Biochemist: How does a binder cover a helical surface where greasy methionines, valines and aromatic rings lie among charged side chains? The target is a DUF488 family protein from Clostridia.

Its sequence is: MLTVGSYQEMDQNKYEGNWLIVRKPDDLPDFVKYIPALSPSPDLFQKYREACQEKTFNQKFFYEVYVPQFVKELSENAEALTLLENLTDMSKTKNIMLGCYCETEAMCHRSIIAGILLGMGAEINTRQEYLNYYKLYQMMKKRVKVDNWL

The starting minibinder, 84 residues long, is: NELEEEEEEELAEEFMEMAEEIVEEYGKNEENDGYMIQLLTSMLAMMKSPKGAQRLNDFIQKQLRKKGLDKEAERVAEAFKKLQ

Computed backbone of the complex, before any changes:
């Protein structure tokens, strides 16, 4: 089963895998792996920082700028797509923790990843926030199918 | 060439069908406007052809303005210009 949550919830004894979906972590325990392919690009992270500085980071920005760009980045990243497929398969037999540094699920890329994994049929700790992103997998699948034909 | 154009046109047709379904499902209740816009904008961002993107943007503009979501329509139109 995949458990999606905060880095502080990671536990070597509770989970067979503890994966941090961030670009550049600080010092990590040996049992924690980091997965930059499932995190926002430098460009998207910069847009996030600028929106925070200008006090324009809100639900409208997240829905209309952040999510569309993040999903596009994932759909164009073969490593990310492979990881999502592997996580979906592993969710059926293993306890895996996926985390980031955010305190809550709201307006966080981990919720987008969780929703995509849910759409893929992963066994996941489903939260209301993940249901907002469930359909994004369908779009990504159609886009990836076209890319494979090219 | 023809294969690439045909495949891009197929994606555009599939995205247009999904867009119609999203508007039908989410457009009935104002509480879902944010989810609807998020899904439609994500489709626009993933569109490969300029022609397909124009069709999708035209549809989105019509639907958002019908619902009185003019500010949102302007933001989507701005995002579309940046994709060209």
């Amino acid at each position: 089963m995949l458990t999606v949550g905060s880095y502080q919830e990671m536990d070597q004894n509770k989970y067979e895998g503890n994966w941090l979906i961030v670009r550049k972590p600080d010092d990590l325990p040996d049992f924690v792996k980091y997965i930059p392919a499932l995190s926002p690009s430098p460009d998207l992270f910069q847009k996030y920082r600028e929106a925070c500085q200008e006090k324009t980071f809100n639900q409208k920005f997240f829905y209309e700028v952040y999510v569309p760009q993040f999903v596009k980045e994932l759909s164009e990243n073969a490593e990310a797509l492979t990881l999502l497929e592997n996580l979906t398969d592993m969710s059926k037999t293993k306890n895996i923790m996926l985390g980031c540094y955010c305190e809550t699920e709201a307006m966080c890329h981990r919720s987008i990843i969780a929703g995509i994994l849910l759409g893929m049929g992963a066994e996941i700790n489903t939260r209301q926030e993940y249901l907002n992103y469930y359909k994004l997998y369908q779009m990504m699948k159609k886009r990836v199918k076209v890319d494979n034909w090219l | 060439n023809e294969l690439e154009e045909e495949e891009e046109e197929e994606l555009a047709e599939e995205f247009m069908e999904m867009a119609e379904e999203i508007v039908e499902e989410y457009g009935k209740n104002e509480e879902n406007d944010g989810y609807m816009i998020q899904l439609l904008t994500s489709m626009l961002a993933m569109m490969k052809s300029p022609k397909g993107a124009q069709r999708l943007n035209d549809f989105i503009q019509k639907q958002l303005r019908k619902k009185g979501l003019d500010k949102e329509a302007e933001r989507v139109a701005e995002a579309f210009k940046k994709l060209q």

Structural biologist: It has to bury nonpolar surface while leaving charges either solvated or paired. The structures and binding effects here are all model predictions, and experiments might show something different.

Biochemist: Take each mutant against the parent, meaning the best design so far. What does the binder replacement L11A do to affinity?

Structural biologist: Predicted affinity decreases. L11, in the binder's first helix, lies against the target's K142, R143 and V146, whereas alanine keeps no steady contact. Leucine probably supplies the reach to cover the valine and the hydrocarbon stems of the basic residues. We keep it.

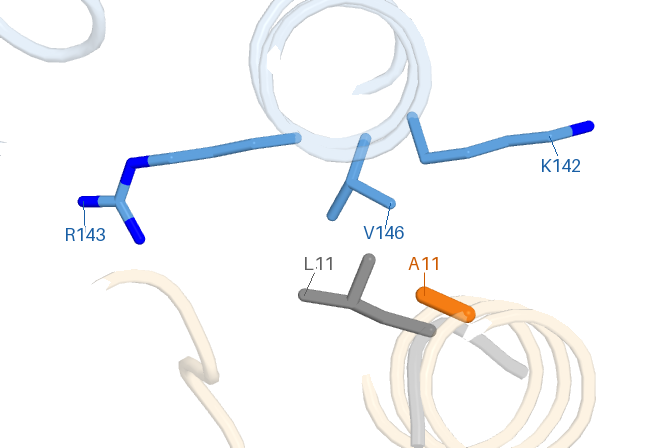
L11A beside target K142, R143 and V146, with the old side chain gray, the new one orange and target residues blue. Here and below, any dashes link polar atoms that lie close in one sampled model; a bond that most other predictions lack is treated as absent in the text.

Biochemist: Tell me whether S42N improves affinity.

Structural biologist: No, computed affinity drops sharply. S42, in the binder's second helix, rests against target P68. With asparagine the binder cannot be placed reliably, so crowding by the larger amide is only a guess. Serine stays.

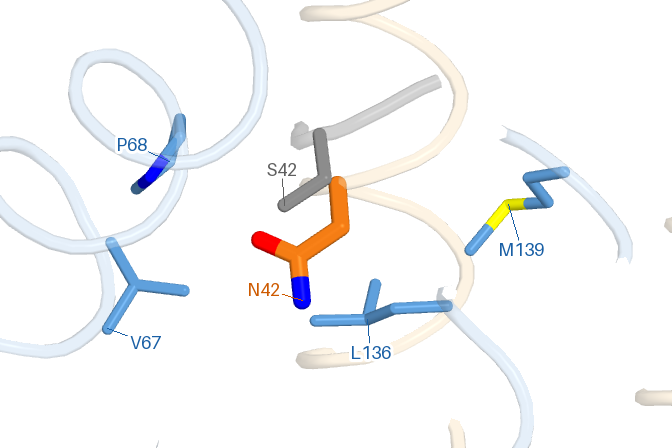
S42N with target V67, P68, L136 and M139.

Biochemist: Does M46F make the binder less effective?

Structural biologist: No, it is predicted to bind far more effectively. Methionine in the second helix contacts target V71, K72, M139 and M140, with a backbone hydrogen bond to R143. Phenylalanine keeps all that and also packs against R143, suggesting that the ring fills this largely nonpolar pocket better. This mutant becomes the parent.

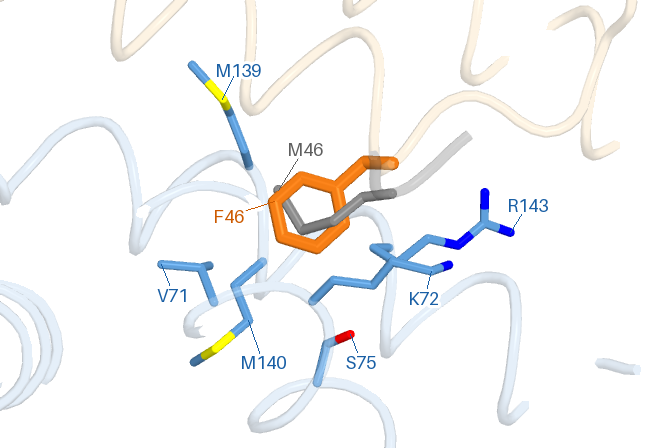
M46F among target V71, K72, M139, M140 and R143.

Biochemist: Will K48E let the binder engage more strongly?

Structural biologist: No, much less strongly in the prediction. The binder's loop residue K48 forms a salt bridge with target D147 and lies against R143 despite their like charges. Glutamate gives no dependable bound structure. It might have paired with R143, but I infer that complementing D147 matters more, so lysine remains.

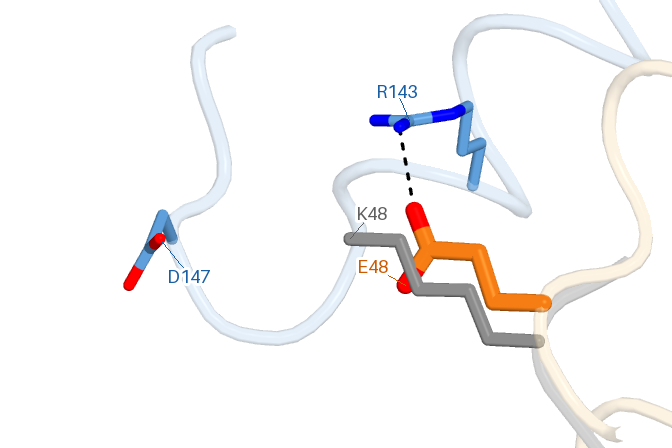
K48E near target R143 and D147.

Biochemist: Should Y26W go into affinity maturation?

Structural biologist: No, it seems to undermine modelled binding badly. Y26 in the first helix leans on target K135, while tryptophan finds no lasting contact, and binder Y35 also loses its hold on target Y63. The larger ring may fit poorly and disturb its neighbours.

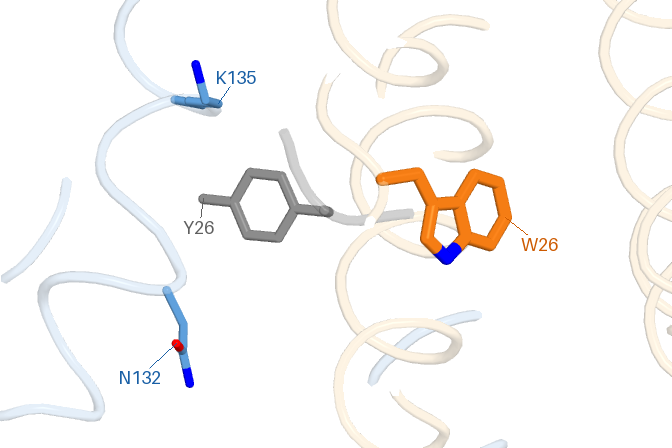
Y26W beside target N132 and K135.

Biochemist: Evaluate the effect of E14K+F46Y.

Structural biologist: Predicted affinity decreases greatly, so neither is kept. In the parent, E14 pairs with target K142 and F46 occupies the nonpolar pocket; the mutant has no trustworthy placement. Lysine could repel K142, and the tyrosine hydroxyl could be costly to bury, but the pair does not separate those effects.

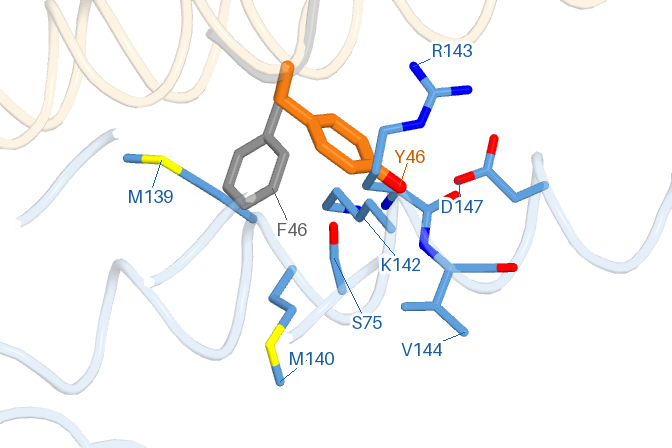
F46Y, overlaid on the parent's pose, with target S75, M139, M140 and R143.

Biochemist: Does E7L improve affinity?

Structural biologist: No, computed affinity is steady. E7 in the first helix touches target W149 and hydrogen-bonds to it, while leucine contacts both W149 and L150. Added nonpolar contact may roughly repay the lost bond. The parent is unchanged.

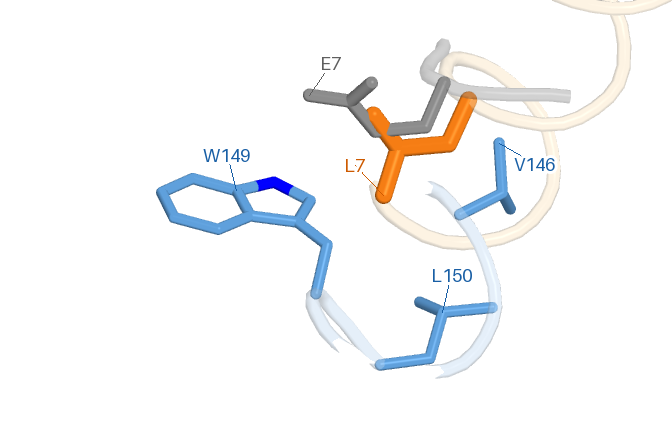
E7L with target V146, W149 and L150.

Biochemist: Does Q38R render the binder less effective?

Structural biologist: Yes, far less effective, as modelled. Q38 in the second helix sits against target Y63, V67 and Y133, and arginine retains only Y63. A long, charged side chain appears ill suited to this aromatic and aliphatic patch, so we leave it out.

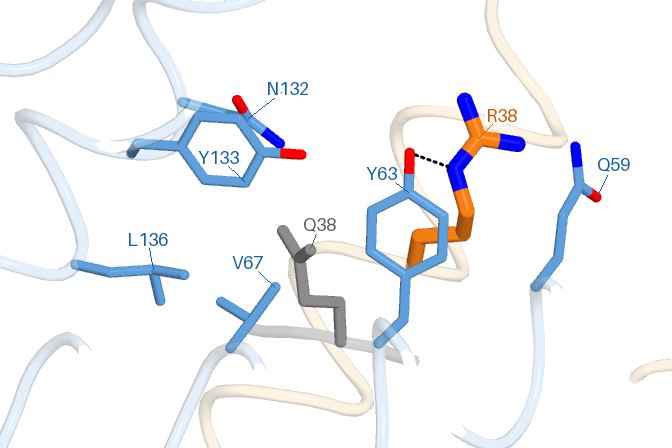
Q38R among target Y63, V67, Y133 and L136.

Biochemist: Will Q38A let it engage more strongly?

Structural biologist: Yes, it is expected to bind more strongly. Alanine still touches target Y63 and V67 but gives up Y133. Elsewhere, binder E25 gains a hydrogen bond to target Y134 and binder Y26 gains one to the backbone of target N132, although binder Y35 loses hydrogen bonds. A small side chain may let the helices settle better. Q38A joins M46F in the parent.

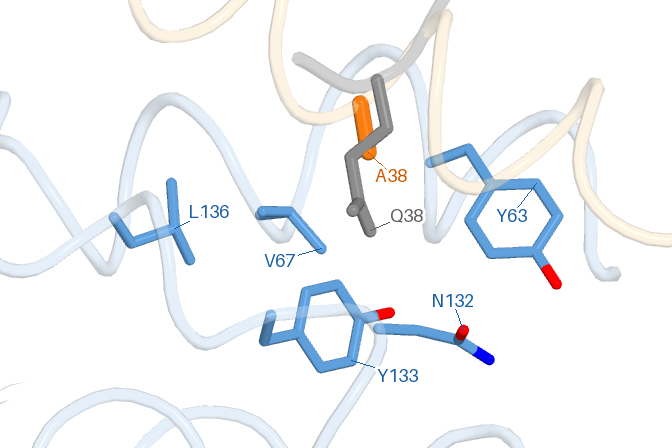
Q38A with target Y63, V67, N132 and Y133.

Biochemist: Does F15E belong in the maturation round?

Structural biologist: No, it seems to weaken predicted binding. F15 in the first helix covers target M139 and K142. Glutamate exchanges that packing for a salt bridge with target R143, which apparently cannot repay the loss of the ring over methionine.

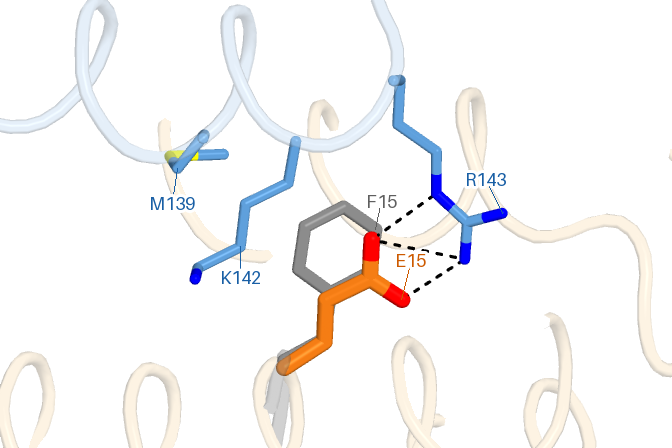
F15E beside target M139, K142 and R143.

Biochemist: How does E8Q+A38F affect affinity?

Structural biologist: Computed affinity falls steeply, and both are set aside. In the parent, E8 bridges to target R143 while lying near the like-charged D147, and A38 meets target Y63 and V67. No reliable complex emerges for the mutant. I suspect the ring crowds position 38, though removing the charge at position 8 could contribute.

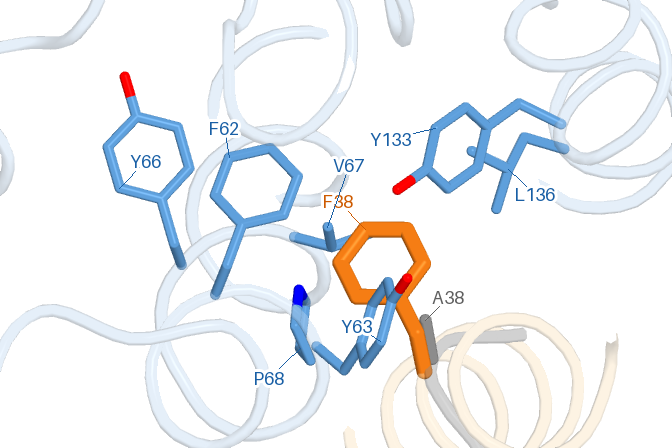
A38F, overlaid on the parent's pose, with target Y63, V67, Y133 and L136.

Biochemist: Tell me whether E7L+F46L improves affinity.

Structural biologist: Yes, predicted affinity improves. L7 reaches target L150 as well as W149. L46 keeps the ring's pocket contacts except target S75, and binder S42 and A45 now meet target V71 and P68, respectively. E7L alone is neutral in an earlier parent, which hints at a better fit for L46, but the background differs and the credit remains shared. Both enter the parent.

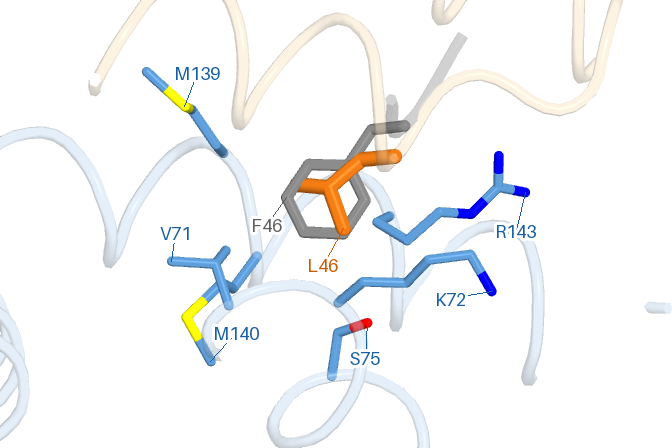
F46L among target V71, K72, S75, M139, M140 and R143.

Biochemist: Does S42L make binding less effective?

Structural biologist: Yes, far less effective by prediction. Serine touches target V71 in this parent; leucine meets P68 and L136 instead, and the binder's first helix loses contacts with target Y134, K135 and K142. Together with S42N, this suggests little room here for a larger side chain, polar or greasy. We retain serine.

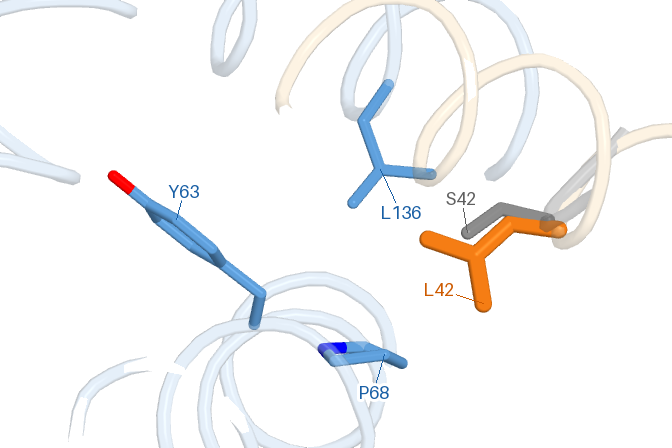
S42L, with the parent overlaid on the mutant's pose, near target Y63, P68 and L136.

Biochemist: Will E25Y+G34I give stronger engagement?

Structural biologist: No, modelled binding is about as strong. Tyrosine forfeits E25's salt bridge to target K135 and hydrogen bond to Y134. Isoleucine, in the second helix, packs against target Y63, which glycine only grazes. The loss and gain may cancel, and the parent stands.

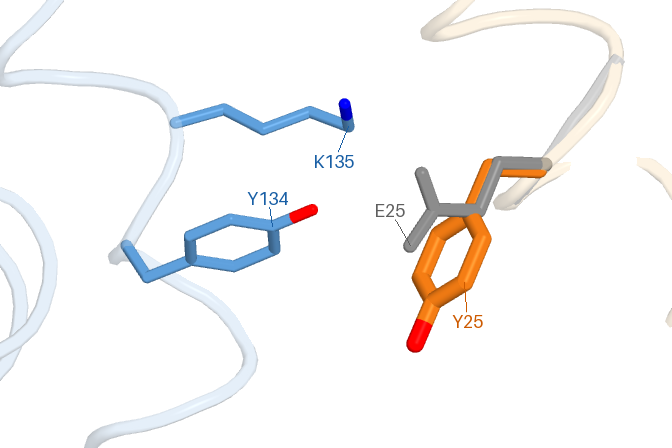
E25Y beside target Y134 and K135.

Biochemist: Should A45L+L46M go into maturation?

Structural biologist: That is optional, as predicted binding seems unaffected. Binder position 45 touches target P68 with either side chain, and methionine keeps L46's contacts apart from target K72. The interface changes little, so we stay with the parent.

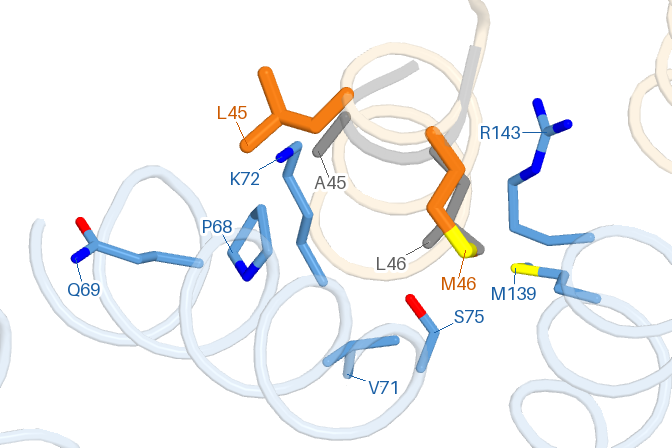
A45L+L46M with target P68, V71, K72, M139 and R143.

Biochemist: Evaluate L39A+L46M.

Structural biologist: There is no discernible effect on computed affinity. L39 in the second helix rests on target L136 and M139, which alanine merely brushes, while methionine preserves the pocket contacts. A new salt bridge from binder E78 to target K60 might compensate. The contacts do not explain why methionine seems adequate here when M46F helps the starting design so much. Neither replacement is carried forward.

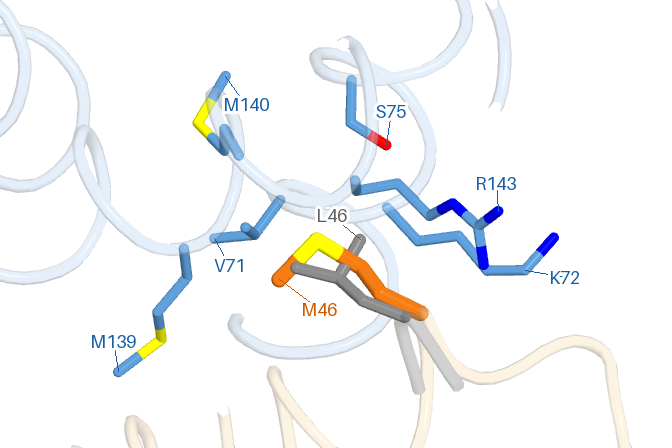
L46M among target V71, K72, M139, M140 and R143.

Biochemist: Does A38V improve affinity?

Structural biologist: No, expected affinity drops. Valine adds target Y133 to alanine's contacts with Y63 and V67, but binder E25 and Y26 lose the hydrogen bonds that appear with Q38A. Even modest bulk may shift how the helices sit, so alanine stays.

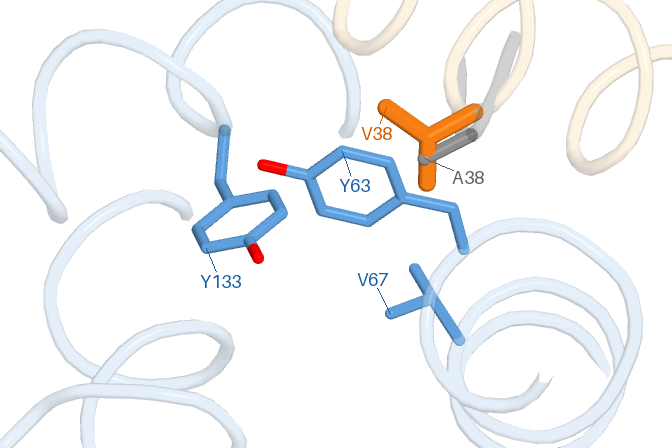
A38V beside target Y63, V67 and Y133.

Biochemist: Does L3R render the binder less effective?

Structural biologist: No, it is predicted to be about equally effective. Near the start of the first helix, either side chain lies against target W149, although binder L7 loses touch with target L150 in the mutant. Arginine can plausibly cover an indole much as leucine does. The parent is retained.

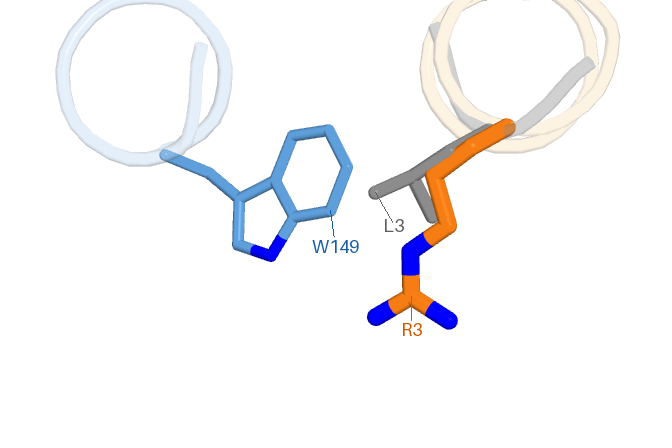
L3R next to target W149.

Biochemist: Which design comes out best overall?

Structural biologist: The one carrying E7L+Q38A+M46L, which is predicted to bind far better than the start and has a confidently modelled interface.

Its sequence is: NELEEELEEELAEEFMEMAEEIVEEYGKNEENDGYMIALLTSMLALMKSPKGAQRLNDFIQKQLRKKGLDKEAERVAEAFKKLQ

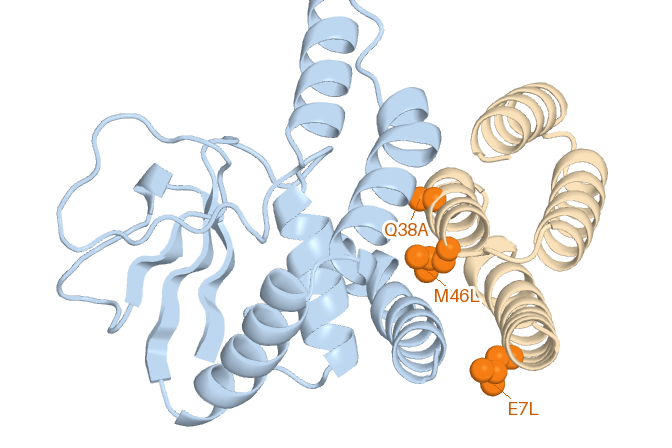
The whole final complex, with the target pale blue, the binder pale orange and the side chains from E7L+Q38A+M46L as orange spheres.

Biochemist: So what does this target want from a binder?

Structural biologist: The predictions favor a hydrophobic side chain at binder position 46, against target V71, M139 and M140. The best design uses leucine, though the preference among leucine, phenylalanine and methionine may depend on the neighbours. They also favor substantial nonpolar groups at binder 11 and 15, where leucine and phenylalanine together cover target M139, K142 and V146. Binder 38 and 42 do best small, as alanine and serine.

Around that core, they favor binder Y26 against target K135 and binder K48 paired with target D147. The binder's E8, E14 and E25 complement basic target residues, although no mutant isolates their worth, while positions 3 and 7 look tolerant. The changes to avoid, on these predictions, are bulk at 38 or 42, tryptophan at 26, alanine at 11 and glutamate at 15 or 48.